Residue swaps in an antibody Fv against a Strongyloidea Tudor-knot domain-containing protein

Target sequence: MGAKKDMKKYEVNEKVLCKHGQYYYEAKIIEIAEEDGETVYIVHYQGWHKRYDERITASETAEMFLPFTEENVARCKVGLVTFVIM

Starting Fv, heavy and light variable domains: VH: EVQLVESGGGLVQPGGSLRLSCAASGFNVRYYAIHWVRQAPGKGLEWVAEFIPHYGIIYYADSVKGRFTISADTSKNTAYLQMNSLRAEDTAVYYCARDGPSDPYYLIFNGLKYWGQGTLVTVSS VL: DIQMTQSPSSLSASVGDRVTITCRASQSIDDDLAWYQQKPGKAPKLLIYSASTLQSGVPSRFSGSRSGTDFTLTISSLQPEDFATYYCQQYSTRIITFGQGTKVEIK

Backbone model:
Amino acid sequence: MGAKKDMKKYEVNEKVLCKHGQYYYEAKIIEIAEEDGETVYIVHYQGWHKRYDERITASETAEMFLPFTEENVARCKVGLVTFVIM
Amino acid sequence: EVQLVESGGGLVQPGGSLRLSCAASGFNVRYYAIHWVRQAPGKGLEWVAEFIPHYGIIYYADSVKGRFTISADTSKNTAYLQMNSLRAEDTAVYYCARDGPSDPYYLIFNGLKYWGQGTLVTVSS
Amino acid sequence: DIQMTQSPSSLSASVGDRVTITCRASQSIDDDLAWYQQKPGKAPKLLIYSASTLQSGVPSRFSGSRSGTDFTLTISSLQPEDFATYYCQQYSTRIITFGQGTKVEIK
């Protein structure tokens, strides 16, 4: 019970830092879908065209999402968050 | 100042392979979308693929998916289109192109402003 | 994929004529549409993006508009250098598609 509450569920309009390629970028969850019994988040990257929106499964979120905090946002603007990929 | 130059077109038999090059100048190919667009003789434009190395973005048209591979060598500022299992319907002039915006931090798409001169690929027995 | 249907396929016009070319999307694409001009043996030239935004350096006689999924390119007074083939392009989704083209010929 407690371990499952540590796995964050995300909401529509929630801001995250979302991985794309080797880097994290400011993003927002714009839609939540269900595919093959798994939650899928549709993310929109801040300032990008919507054709580059991505689909992130719930199981991928541990790698693909970082908390939207002042520290992490600052690191993304300077590209430091890429170290998470290692 | 932005320039794109395609090369590597030629005559190839069905089932064969060919690699096209798109040499870029005036910008760093690592950070910008390079598109490939083809035009069969007497026909309209067909989008083929898009690659943005920095973002890891690779998109293909369904007609070429599994047969064509787009890539880049950022040290040579050059993008490539590897074409395998070529068919007669792949016969076309192949253009490389880039979108208009100059700020690579935001992926904005405002149409394909910059085009190369094209390179002809002929797939014939 | 989103289909883009242009009309007419070709037209004949005289210098000074008002020319209208229509492009219809098979589904909503918002304003994610560009117009290109292509002359024989040349690469396409971007005229308009975002349905109605004129690309820098393009003459003001060119304009674009949208009504729902119908998009229109208008040349208010056709010039000798405007005889070409025109293409629309949608970029609302990952897969980009062009209309089949409209050839504008001298009458």

The target is a Tudor-knot domain-containing protein from Strongyloidea, or possibly one domain of it. Numbering is sequential along each chain. The site combines an aromatic patch (target His20, Tyr23, Tyr25, Trp48 and Tyr52), met by heavy CDR-H2 and CDR-H3, with a polar stretch (target His49, Lys50, Arg51, Asp53 and Glu54), met mainly by the light chain.

All structures and outcomes here come from computational prediction, and none from an assay. Each step is built on and compared with the current lead, initially the starting Fv.

Step 1. Arginine in place of heavy Glu50, asparagine in place of heavy Ile57 and tyrosine in place of heavy Leu107 are together predicted to be very harmful. All the original residues touch target Tyr52, and heavy Glu50 forms a salt bridge with target Arg51. The variant cannot be placed reliably on the target. Repulsion between the arginines is plausible, but no single swap can be blamed.

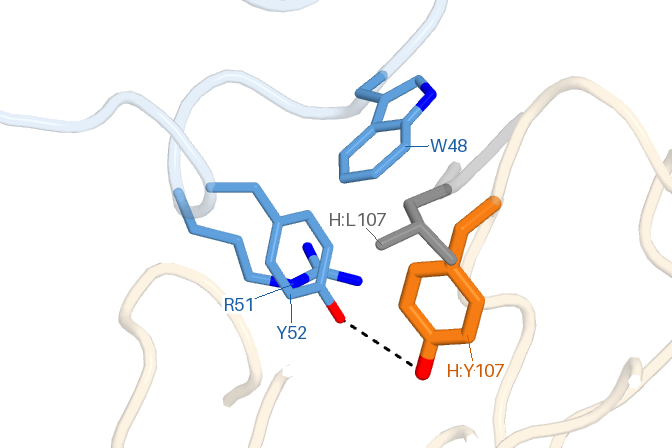
Tyrosine (orange) in place of heavy Leu107 (gray), with target Trp48, Arg51 and Tyr52 in blue. Throughout, dashed lines are the polar contacts of just the one model drawn; only those that persist from model to model count as bonds in the text.

Step 2. Phenylalanine in place of heavy Leu107 underperforms in silico. Like leucine, it rests against target Trp48 and Tyr52 and shares a backbone hydrogen bond with target His49, which heavy Phe109 now also touches. The contacts do not explain the decline, though a rigid ring may fit here less well than an aliphatic side chain.

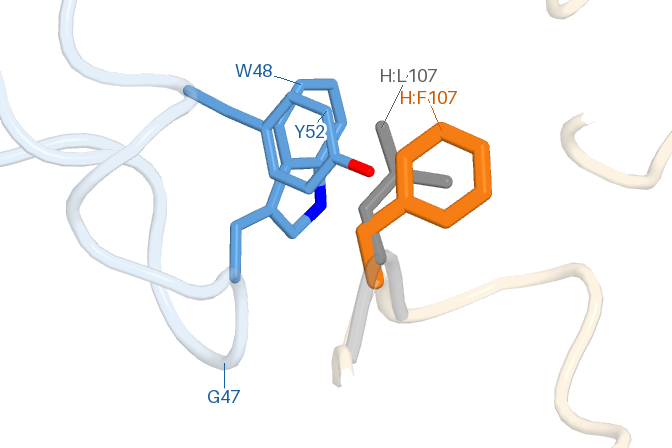
Phenylalanine in place of heavy Leu107, beside target Gly47, Trp48 and Tyr52.

Step 3. With aspartate in place of heavy Ile57, leucine in place of heavy Tyr59 and threonine in place of heavy Leu107, the Fv is expected to be a much weaker binder. The original side chains all lie against target Tyr52, and no dependable arrangement emerges for their replacements. Putting charged and polar groups beside an aromatic patch may be costly, although the individual effects are unresolved.

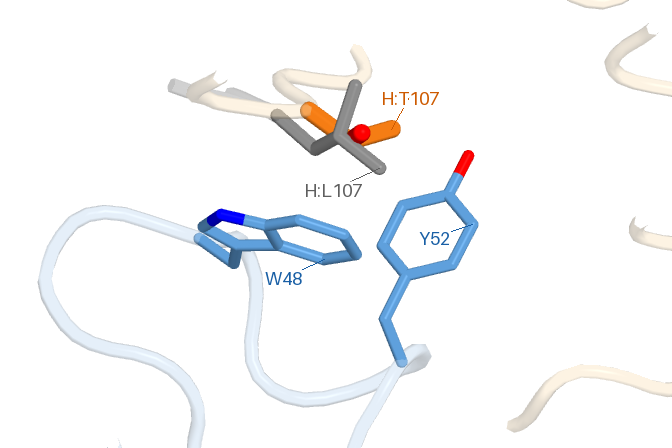
Threonine in place of heavy Leu107, with target Trp48 and Tyr52.

Step 4. Asparagine in place of heavy Tyr55, paired with lysine in place of light Arg94, outperforms the current lead in silico. The tyrosine lies against target Tyr25 and Trp48, whereas the smaller amide settles by target Gly21 and Tyr23, hydrogen bonding to target His20 and Tyr25 while its backbone pairs with that of target Gln22. Light Lys94 preserves the arginine's contacts, including the salt bridge to target Glu54. The contacts change more around heavy position 55, but neither swap is isolated. Both are carried forward.

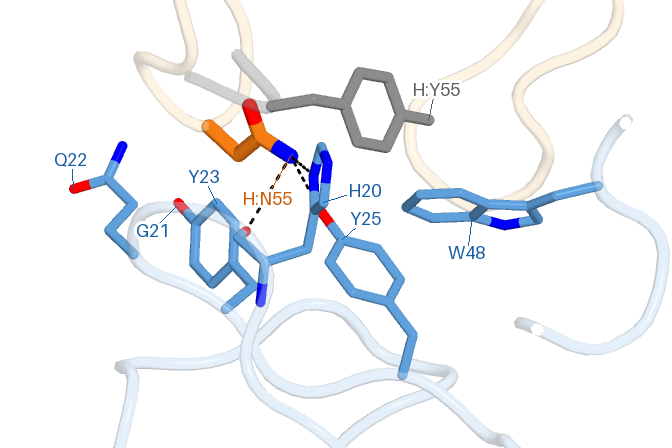
Asparagine in place of heavy Tyr55, among target His20, Gly21, Gln22, Tyr23, Tyr25 and Trp48.

Step 5. Serine in place of heavy Pro101 is predicted to be helpful and joins the current lead. Neither residue makes lasting contact with the target. Elsewhere, heavy His54 gains contact with target Tyr25, and heavy Asn55 now uses its backbone to bond with target His20 and Gly21. Removing proline's constraint may let CDR-H3 settle differently, which would make the benefit indirect.

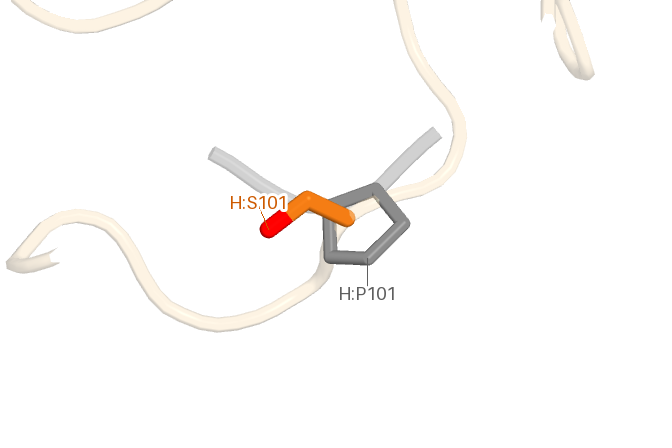
Serine in place of heavy Pro101, with no target residue near enough to draw.

Step 6. Glutamate in place of heavy Tyr31, phenylalanine in place of heavy Ile57 and glutamine in place of heavy Leu107 give a design far inferior by the score. The Fv shifts on the target, and heavy position 31 loses a marginal contact with target Leu80. The phenylalanine reaches target His20 and Gly21 but gives up isoleucine's contact with target Trp48 and Tyr52. Glutamine still lies against those rings, where its polar amide may be a poor substitute for leucine. Any of these changes could contribute.

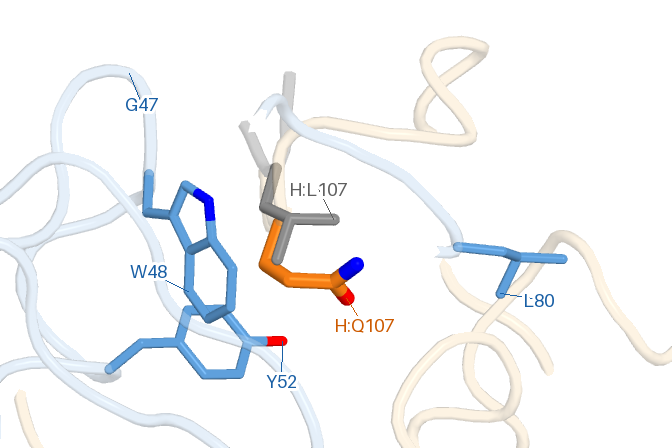
Glutamine in place of heavy Leu107, with target Gly47, Trp48, Tyr52 and Leu80.

Step 7. Glycine in place of heavy Glu50, with histidine in place of light Lys94, underperforms severely in silico. Both original residues engage target Arg51, and they also hydrogen bond to target Tyr52 and the backbone of target Asp53, respectively. The new complex is too uncertain to interpret, but glycine has no side chain to replace the salt bridge, and histidine lacks lysine's reach and dependable charge.

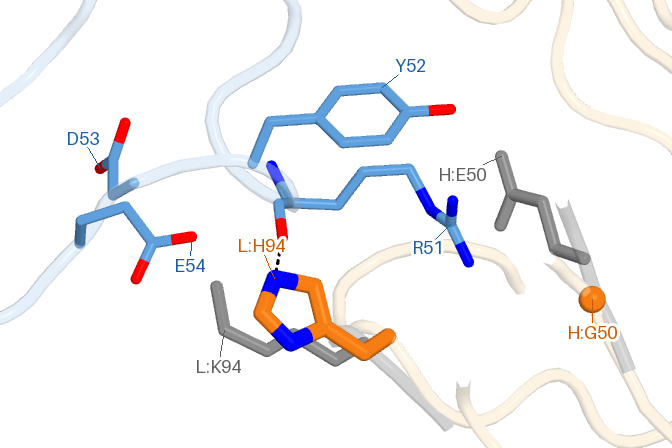
Histidine in place of light Lys94 and glycine in place of heavy Glu50, near target Arg51, Tyr52, Asp53 and Glu54.

Step 8. With glutamate in place of heavy Pro53, histidine in place of heavy Asn55 and asparagine in place of heavy Asp99, the Fv is expected to be a stronger binder. Histidine keeps contact with target His20, Tyr25 and Trp48, adds a hydrogen bond to target Tyr25 and reaches target Phe83. A polar ring may suit this spot because it can both pack and hydrogen bond. Heavy positions 53 and 99 have no persistent target contact before or after, yet could affect loop shape, so the credit belongs to the set. All three swaps enter the current lead.

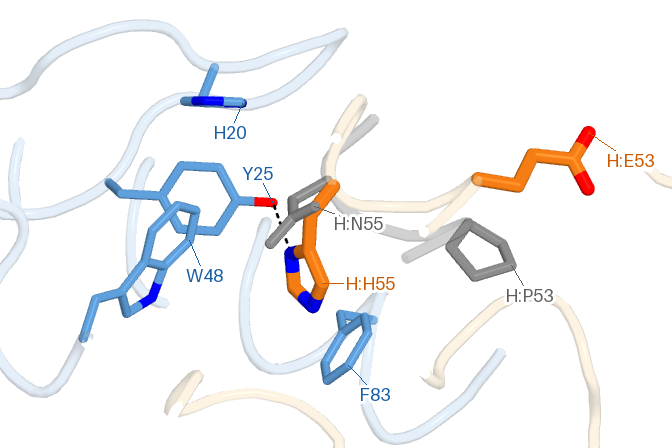
Histidine in place of heavy Asn55 and glutamate in place of heavy Pro53, with target His20, Tyr25, Trp48 and Phe83.

Step 9. Glycine in place of heavy Tyr59 and valine in place of heavy Leu107 are predicted to be harmless, but bring no gain and are not kept. Glycine gives up the tyrosine's contact with target Tyr52, while valine reproduces leucine's contacts with target Trp48, His49 and Tyr52. In this pairing, the heavy Tyr59 ring appears dispensable and a smaller aliphatic residue seems sufficient at heavy position 107.

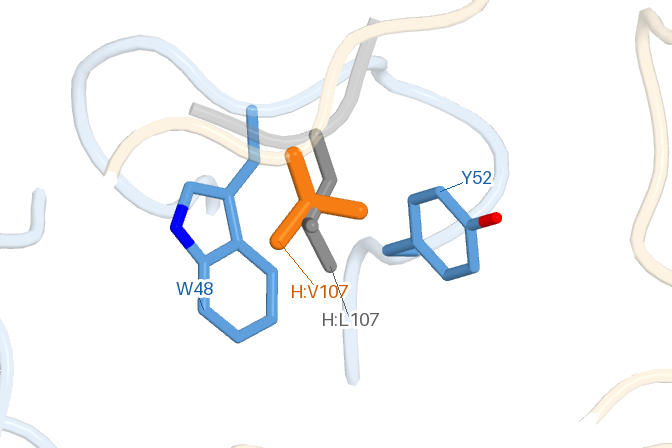
Valine in place of heavy Leu107, beside target Trp48 and Tyr52.

Step 10. Isoleucine in place of heavy His54, with aspartate in place of light Thr93, is about level by the score, so the current lead stands. Histidine's packing against target Tyr23 and Phe83 gives way to glancing contact with target Tyr23 and Tyr25. New contacts elsewhere, such as heavy Tyr31 with target Val84, may compensate. Light position 93 bonds to target Arg51 through its backbone, which aspartate supplies equally well.

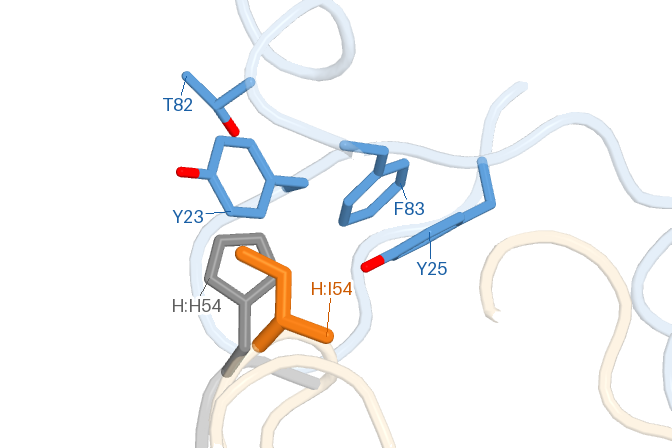
Isoleucine in place of heavy His54, with target Tyr23, Tyr25, Thr82 and Phe83.

Step 11. Methionine in place of heavy Pro104 makes little difference in silico and is not adopted. Proline lies against target Phe83, whereas methionine finds no stable partner, and heavy Tyr105 also loses contact with target Leu80. These hydrophobic contacts seem to contribute little.

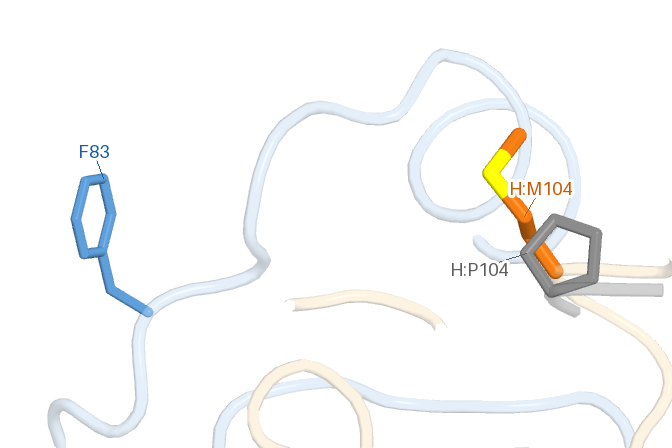
Methionine in place of heavy Pro104, near target Phe83.

Step 12. Alanine in place of heavy Ile57 is predicted to be harmful. Isoleucine spans target His20 and Tyr52, but alanine's methyl group only grazes the histidine. Because this swap is made alone, it suggests that nonpolar bulk is needed here to cover the rings.

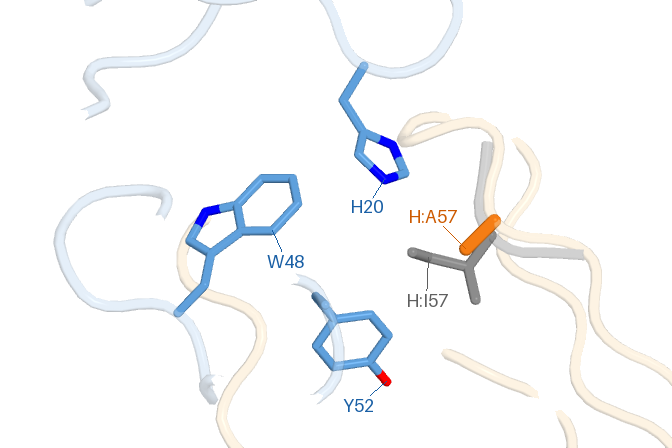
Alanine in place of heavy Ile57, with target His20, Trp48 and Tyr52.

Step 13. With methionine in place of heavy Pro104 and serine in place of light Asp32, predicted binding is essentially unchanged, and neither swap is kept. Methionine exchanges contact with target Phe83 for a faint touch on target Val84. Serine retains the hydrogen bond to target His49 but loses the packing there and the salt bridge to target Lys50. Light Asp30 also pairs with that lysine, which may cushion the loss.

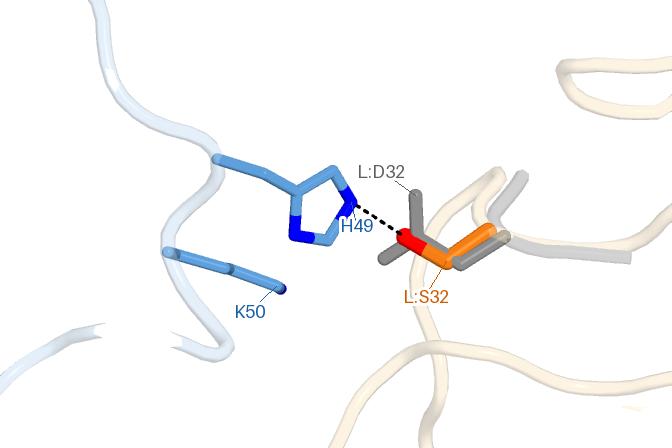
Serine in place of light Asp32, beside target His49 and Lys50.

Step 14. Isoleucine in place of heavy Arg30 is neutral by the score and leaves the current lead unchanged. Arginine only brushes target Tyr23, and isoleucine makes no consistent contact, as fits a position on the rim of the interface.

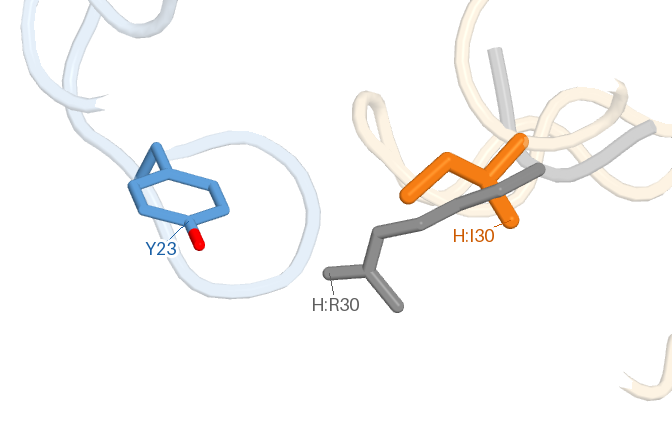
Isoleucine in place of heavy Arg30, with target Tyr23.

Step 15. Glycine in place of heavy Tyr31, lysine in place of light Tyr91 and arginine in place of light Lys94 underperform by a wide margin in silico. The heavy and light tyrosines rest on target Phe83 and His49, respectively, and their replacements scarcely reach those partners. The new lysine also brings positive charge near target Arg51. Arginine, the starting residue at light position 94, keeps the salt bridge to target Glu54, so the tyrosine swaps are the likelier causes, though neither is tested alone.

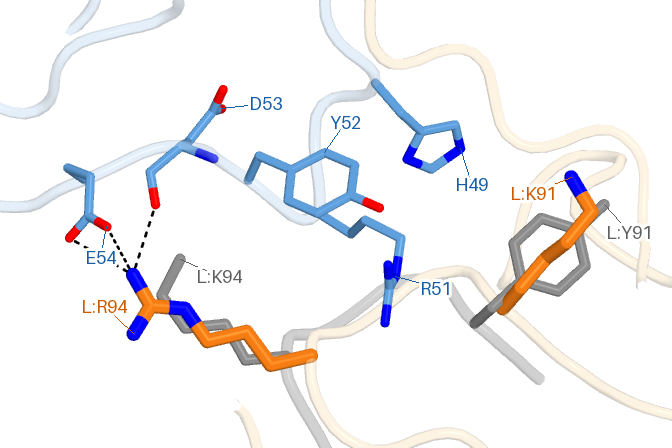
Arginine in place of light Lys94 and lysine in place of light Tyr91, with target His49, Arg51, Tyr52, Asp53 and Glu54.

Step 16. Leucine in place of heavy Glu50 is expected to give a much weaker binder. The salt bridge to target Arg51 and the hydrogen bond to target Tyr52 disappear, leaving only marginal contact with either. Since leucine is similar in size, the carboxylate appears to be what matters. Its removal may also account for much of the decline in steps 1 and 7.

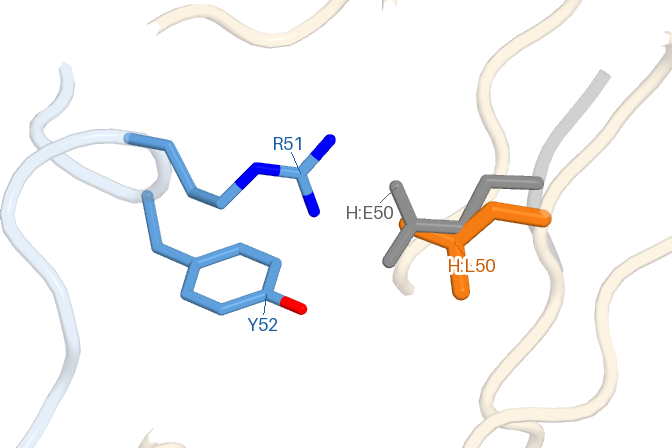
Leucine in place of heavy Glu50, beside target Arg51 and Tyr52.

Step 17. Phenylalanine in place of heavy Tyr105 performs on a par with the current lead in silico and is not retained. The ring stays against target Leu80 and gains target Phe83. Its backbone hydrogen bond to target Trp48 is lost, while heavy Leu107 gains one with target Gly47. The tyrosine hydroxyl seems unnecessary.

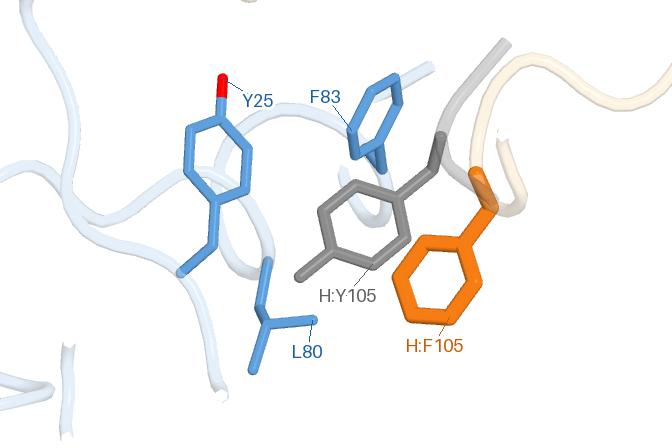
Phenylalanine in place of heavy Tyr105, with target Tyr25, Leu80 and Phe83.

The best design is the lead from step 8, which is far superior to the starting Fv by the score and has a confidently predicted interface. It carries glutamate in place of heavy Pro53, histidine in place of heavy Tyr55, asparagine in place of heavy Asp99, serine in place of heavy Pro101 and lysine in place of light Arg94.

Final Fv: VH: EVQLVESGGGLVQPGGSLRLSCAASGFNVRYYAIHWVRQAPGKGLEWVAEFIEHHGIIYYADSVKGRFTISADTSKNTAYLQMNSLRAEDTAVYYCARNGSSDPYYLIFNGLKYWGQGTLVTVSS VL: DIQMTQSPSSLSASVGDRVTITCRASQSIDDDLAWYQQKPGKAPKLLIYSASTLQSGVPSRFSGSRSGTDFTLTISSLQPEDFATYYCQQYSTKIITFGQGTKVEIK

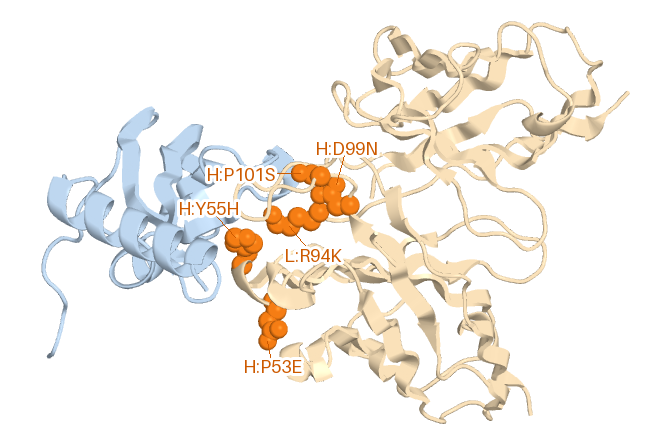
The whole final complex, with the target pale blue, the Fv pale orange and the side chains that differ from the start as orange spheres.

The predictions favor a binder that meets target Arg51 and Tyr52 with a carboxylate and covers the neighboring rings with aliphatic side chains. Heavy Glu50 is the clearest requirement, followed by isoleucine's bulk at heavy position 57 and leucine, or possibly valine, at heavy position 107. Serine is preferred to proline at heavy position 101, away from direct contact. Evidence from combined swaps is less certain, but supports histidine at heavy position 55 beside target Tyr25 and Trp48, a basic residue at light position 94 facing target Glu54, and aromatic rings at heavy position 31 and light position 91 against target Phe83 and His49.

Heavy positions 30, 54, 59, 104 and 105 and light positions 32 and 93 accept the swaps tried without clear predicted gain or loss. The predictions argue against removing the acid at heavy position 50, trimming heavy Ile57 to alanine and putting an aromatic ring at heavy position 107. More tentatively, they disfavor polar residues at heavy positions 57 and 107 and added positive charge beside target Arg51.